Researcher: This site on a c-type cytochrome from Elioraea sp. mixes exposed hydrocarbon with charged side chains and loop backbone. How does a small helical binder cover the greasy parts while satisfying the polar groups beside them?

The target, possibly one domain of the protein, is: MRLGLAGAAALAAALFCARAEAAPERADLCVACHGERGISARENVPSLAGQPETFLALQMILFRERIRKVEAMNVVMDGIADAEIETLARWYAGLPPPPPSPVREPERVARGRALSAAHRCGVCHRPDYSGQNQVPRLAGQREDYLLRAMLDYRAGTRQGTDTTMQGVLHGLSPSDLGDLAHYLATVR

The starting 66-residue minibinder is: NKQKEIEKRILFPFLEIMVISMKIMIKDYEEDGGKESKEEFIRRLGRLPRALMRLFLKQYRDYKNS

In silico complex, binder last:
């Protein structure tokens, strides 16, 4: 049997696609809340799948050091080694992001889209809201988590280094944030 | 300009993160009422900059190679 150039290319592509790493052992602790492959079905618990690697690593460091104060995450991250953080961050970042929310209220989507454009959310979070560096992916994240996070940033109760987000959200009402959260959850 | 982009998008954000985080750690330690030992606090305060620096250097290398 002759293995042609097309056959060799297909084999190479298959090997390239199979480079996904196995789940780290510690990821079992995360699954109970964040879902088996980082897609959360729990109220106010974010999906981790497809988040930027740097963002994930940074947040885990902030939780471990109790800079970002969320009791459940602080307990889970207590004592975690830097190497394990890097392994978890790389693994979740490589997972396919969550699908967009199927719940679409057209008027809320329209208002949220307009608010996002007017407030230039895509400059930092990228035009497709996929995130970059230390700036998280917003597209397809749980609506309830997005709303809670934005309310916390605006109120200054989400701690750490997010003074930029606090300032960006300052002039937006809770109703505006609800429309933003709804829209962003529906983005692919 | 790649040097300016590295400073604005990578270096300065990590410096800000480090300063704010250390201020929070110091405030928390002072308000703790002696629950955390001075030795453990100093260890935590040293661990954070090393972790952030490692993360910054990785991001710098990734950006430079992109």
């Amino acid at each position: 049997m002759r293995l042609g150039l097309a056959g060799a290319a297909a084999l190479a592509a298959a090997l390239f696609c199979a480079r996904a790493e196995a789940a780290p052992e510690r990821a079992d602790l995360c699954v109970a809340c964040h879902g088996e492959r980082g897609i959360s079905a729990r109220e106010n618990v974010p999906s981790l799948a497809g988040q930027p690697e740097t963002f994930l690593a940074l947040q885990m460091i902030l939780f471990r050091e109790r800079i970002r104060k969320v009791e459940a995450m602080n307990v889970v991250m207590d004592g975690i080694a830097d190497a394990e953080i890097e392994t978890l961050a790389r693994w979740y970042a490589g997972l396919p992001p969550p699908p967009p929310s199927p719940v679409r209220e057209p008027e809320r989507v329209a208002r949220g889209r307009a608010l996002s454009a007017a407030h230039r959310c895509g400059v930092c979070h990228r035009p497709d809201y996929s995130g970059q560096n230390q700036v998280p992916r917003l597209a397809g994240q749980r609506e309830d988590y997005l709303l809670r996070a934005m309310l916390d940033y605006r109120a200054g109760t989400r701690q750490g280094t997010d003074t930029t987000m606090q300032g960006v959200l300052h002039g937006l009402s809770p109703s505006d944030l609800g429309d933003l959260a709804h829209y962003l959850a529906t983005v692919r | 300009n790649k040097q300016k982009e590295i400073e604005k998008r990578i270096l300065f954000p990590f410096l800000e993160i480090m300063v704010i985080s250390m201020k929070i750690m110091i405030k928390d330690y002072e308000e703790d009422g002696g629950k955390e030992s001075k030795e453990e606090f100093i260890r935590r305060l040293g661990r954070l900059p090393r972790a952030l620096m490692r993360l910054f250097l990785k991001q710098y290398r990734d950006y430079k190679n992109s």

Modeller: All structures here are computed, and every change in binding is a prediction rather than a measurement.

Researcher: The binder's A51, on helix 2, rests against the target's I61. What does A51Q do?

Modeller: It is predicted to diminish binding. Glutamine keeps I61 and reaches the target's D82, but may be too long for the space.

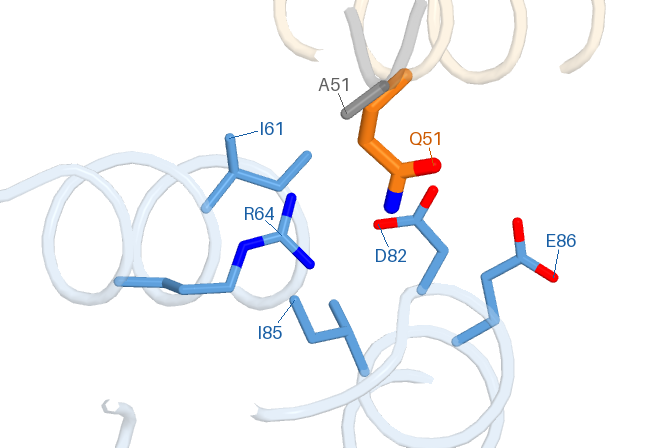
A51Q near target I61 and D82, with the old side chain gray, the new one orange and target residues blue. Here and below, any dashes link polar atoms that lie close in one sampled model; the text follows the consensus of the predictions, so the two can differ.

Researcher: What about L48Y, A51H, L52G and K58I? On the target, both leucines graze I61, A51 sits against it, and K58 pairs with E53.

Modeller: A large predicted loss, with no reliable placement of the binder. Crowding, a helix loosened by glycine or the missing salt bridge could each contribute.

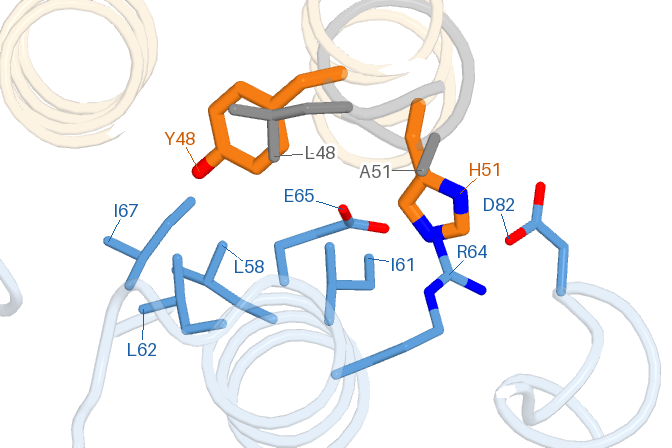
A51H and L48Y near target I61, R64 and E65.

Researcher: Take E16R, I24L, D28F and R44L. E16 hydrogen-bonds to target T163, I24 touches I67, D28 pairs with K69, and R44 brushes E65.

Modeller: This is a far poorer predicted binder, and its position is uncertain. Lost polar partnerships may matter, but no swap can be singled out.

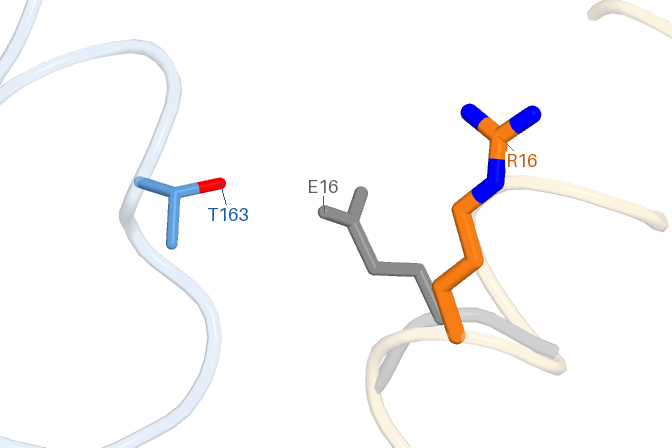
E16R near target T163, overlaid on the earlier design's pose.

Researcher: And A51H alone, replacing the methyl against target I61?

Modeller: The predicted effect is strongly negative, again without a dependable structure. The ring probably cannot fit, and this swap could suffice to explain the earlier loss with histidine.

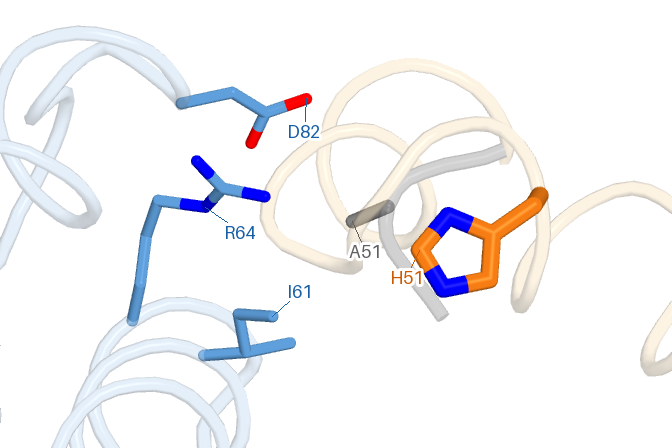
A51H beside target I61, R64 and D82, overlaid on the earlier design's pose.

Researcher: On helix 1, the binder's I17 meets target L58 and T161. How does I17L fare?

Modeller: It is predicted to bind worse. Leucine keeps L58 but loses T161, and the binder's K58 lets go of target E53. Isoleucine's branching near the backbone seems to suit this spot better.

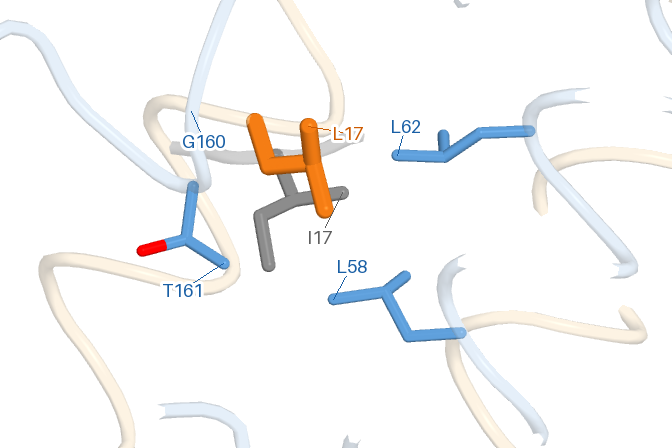
I17L near target L58 and T161.

Researcher: Consider R9E, L52D, K58E and Q59L. On the target, R9 skims Q132 to Q134, L52 grazes L58 and I61, K58 pairs with E53, and Q59 touches T54 and hydrogen-bonds to N133.

Modeller: Together they are predicted to diminish binding sharply, leaving no trustworthy arrangement. Acids facing E53 and the hydrophobic patch are plausible causes.

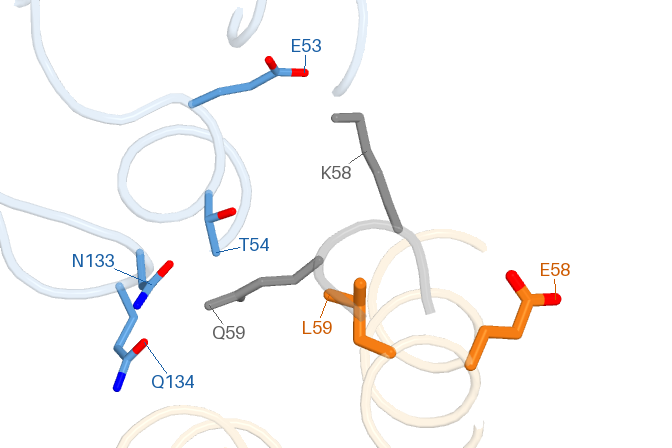
Q59L and K58E near target E53, T54 and N133, overlaid on the earlier design's pose.

Researcher: The binder's I20 lies against target T161. What happens with I20N?

Modeller: A predicted gain, making this the current lead. Asparagine hydrogen-bonds to the backbone of T161, likely satisfying a polar loop group that isoleucine could only cover.

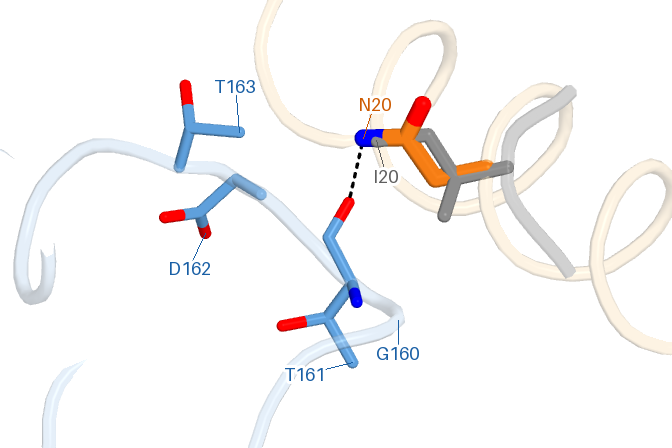
I20N beside target G160 to T163.

Researcher: With N20 kept, what of E16A, I24L, L52T and L55T? E16 now touches target D162, I24 meets I67 and Q159, L52 grazes L58 and I61, and L55 covers T54, A57 and L58.

Modeller: The design is predicted to bind much worse, with no convincing pose. The threonines may weaken both helix 2 and its hydrophobic face, though the causes are not separable.

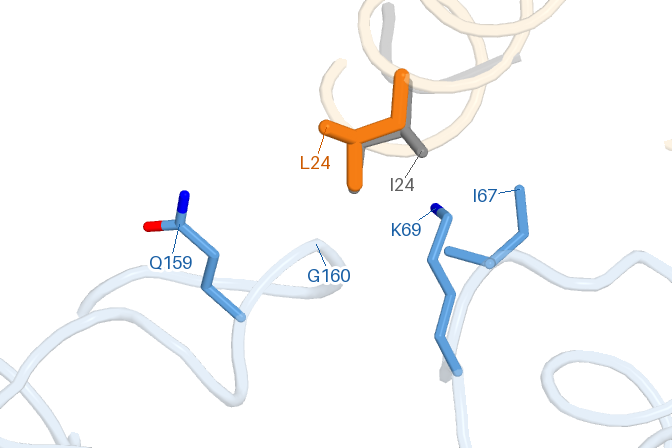
I24L near target I67 and Q159, overlaid on the earlier design's pose.

Researcher: How about E16M, I24V, M25E and Q59L? E16 contacts target D162, I24 meets I67 and Q159, M25 touches I67, and Q59 rests on T54 and N133.

Modeller: Predicted binding is essentially unchanged, so the current lead stays. Those contacts all persist, and helix 1 adds others with target D162 and Q134. The binder's E25 approaches the like-charged target E65, so gains and costs may cancel.

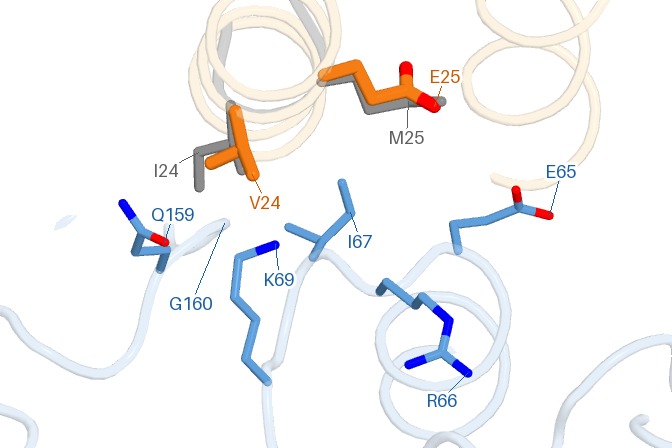
I24V and M25E near target E65, I67 and Q159.

Researcher: Now P13I, F14W, I26A and D28N. P13 brushes target Q134, F14 and I26 have no stable target partner, and D28 forms a salt bridge with K69.

Modeller: This is a better predicted binder and becomes the current lead. W14 lies on target T54 and L58, while N28 hydrogen-bonds to K69 and the R66 backbone. I13 makes only glancing contact and A26 nothing lasting. The binder's M25 shifts from target I67 to E65. Added burial, new hydrogen bonds or removing a helix proline could each help.

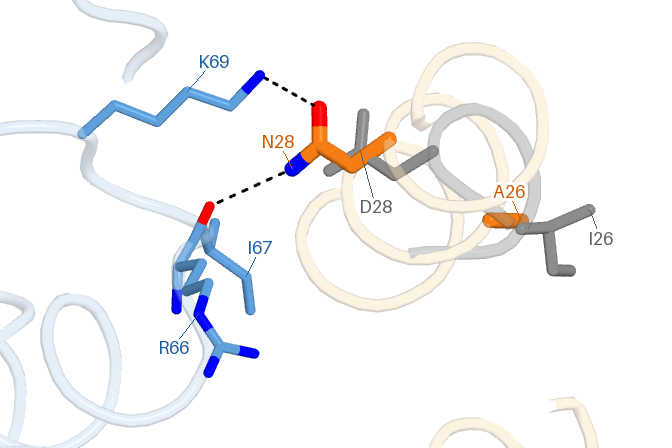
D28N and I26A, with target R66, I67 and K69.

Researcher: In that background, A51 still touches target I61. What does A51Y give?

Modeller: A large predicted loss. Tyrosine keeps I61 and reaches target D82, I85 and E86, but the binder's R44, R47 and L48 lose contacts along target R64 to I67. The ring probably props helix 2 away.

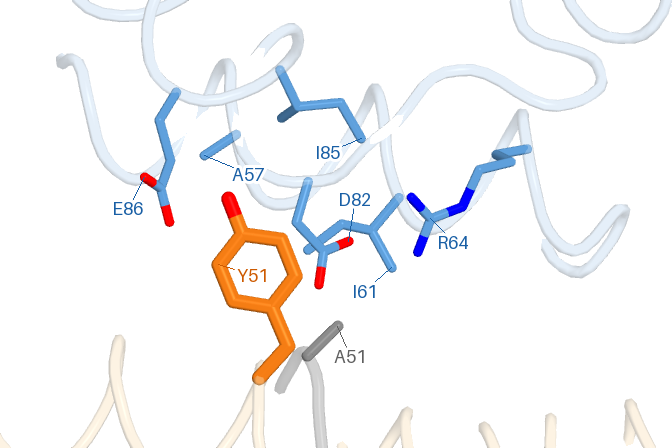
A51Y among target I61, D82, I85 and E86.

Researcher: And M25L, where the methionine lies against target E65?

Modeller: It is predicted to boost binding, and the current lead takes it on. Leucine settles on target I67, and the binder's R44 moves its hydrogen bond from the target's E65 backbone to that of R64. Leucine may fit I67 more snugly, although the earlier tolerance of glutamate suggests hydrophobicity is not essential.

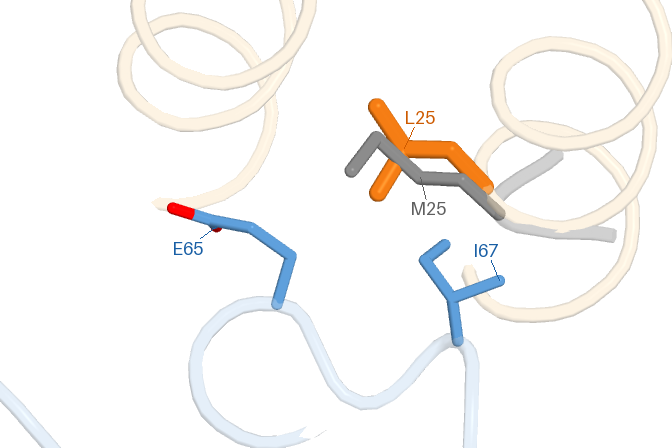
M25L near target E65 and I67.

Researcher: What about A51V, at the contact with target I61?

Modeller: The predicted effect is negative. Valine keeps I61 and adds target D82, but binder I24, L25 and L48 lose target Q159, I67 and E65 respectively. Even modest bulk seems to disturb the fit.

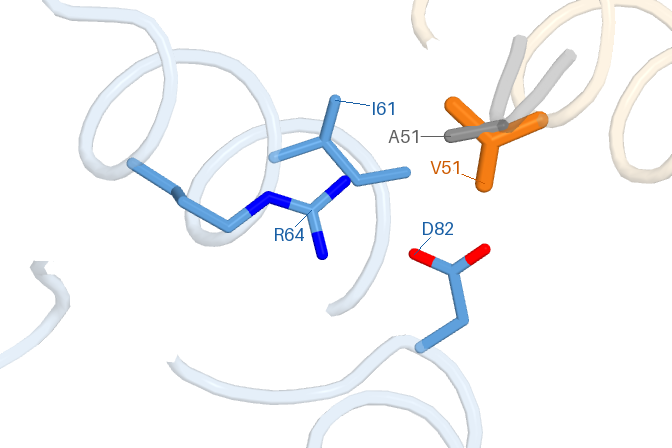
A51V near target I61, R64 and D82.

Researcher: The binder's G46, on helix 2, has no lasting target contact. What comes of G46S?

Modeller: Predicted binding stays about level, and glycine is retained. Serine finds no steady partner either, which probably explains it.

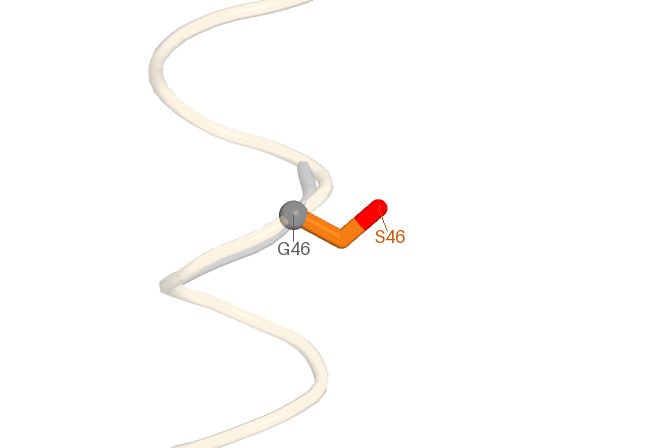
G46S, with no target residue close enough to draw.

Researcher: Take A51G, L52A, R54K and L55Y. On the target, A51 meets I61, L52 grazes L58 and I61, R54 now pairs with E86, and L55 covers A57, L58 and I61.

Modeller: That makes a poorer predicted binder. K54 keeps the salt bridge but nears target R90, and G51 and A52 only skim I61. Y55 trades target L58 and I61 for E53, T54 and E86. Thinner hydrophobic packing may outweigh new helix 1 contacts around target V123 and Q132.

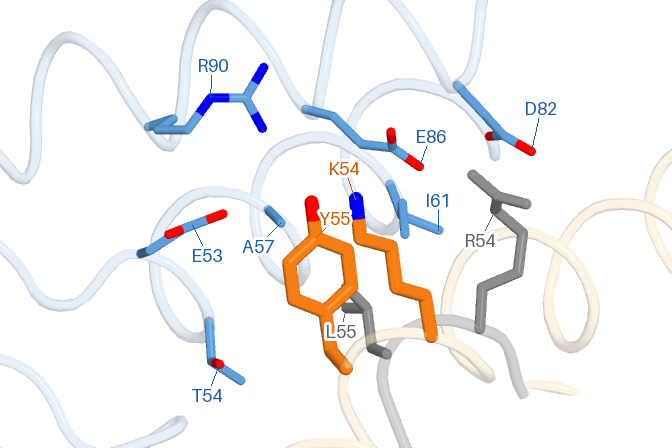
L55Y and R54K near target E53, A57, E86 and R90.

Researcher: What of S21H, I24Q, L25W and N28E? S21 brushes target L62 and I67, I24 meets I67 and Q159, L25 touches I67, and N28 bonds to R66 and K69.

Modeller: The design is predicted to bind far worse and has no credible docking. Crowding around I67 is one possible cause.

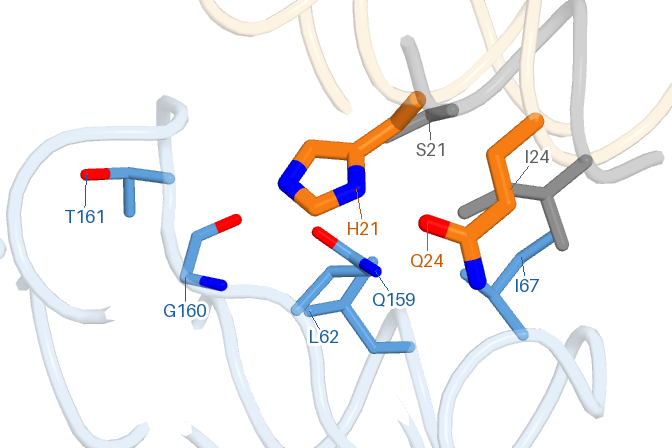
S21H and I24Q near target L62, I67 and Q159.

Researcher: Which design comes out best overall?

Modeller: The one carrying P13I, F14W, I20N, M25L, I26A and D28N. It is a far better predicted binder than the start, with a confidently modelled interface.

Its sequence is: NKQKEIEKRILFIWLEIMVNSMKILAKNYEEDGGKESKEEFIRRLGRLPRALMRLFLKQYRDYKNS

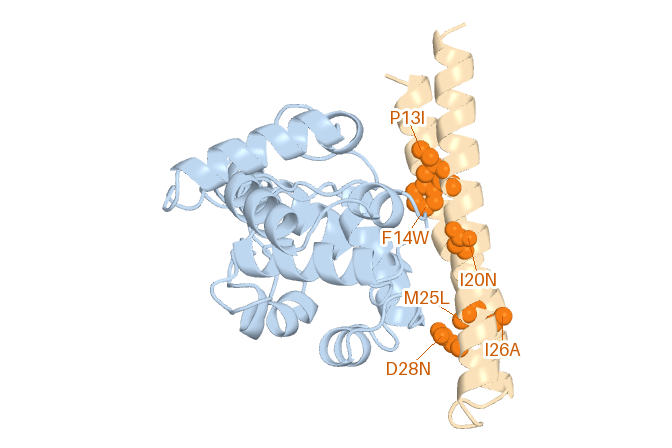
The final complex, target pale blue and binder pale orange, with side chains changed from the start as orange spheres.

Researcher: So what does this target want from a binder?

Modeller: The predictions favor hydrophobic cover from binder W14, I17 and L55 over target L58 and its neighbors, and from I24, L25 and L48 around target I67. For the loop backbone they favor amides: N20 at target T161 and, with less direct evidence, N28 at R66. Binder arginines 44, 47 and 54 complement target E65 and E86, though none was changed alone.

They also favor keeping alanine at binder position 51, against target I61. Avoid larger residues there, and leucine at 17. Be wary of acids facing target E53 or bulk around I67, although that evidence comes from combined swaps.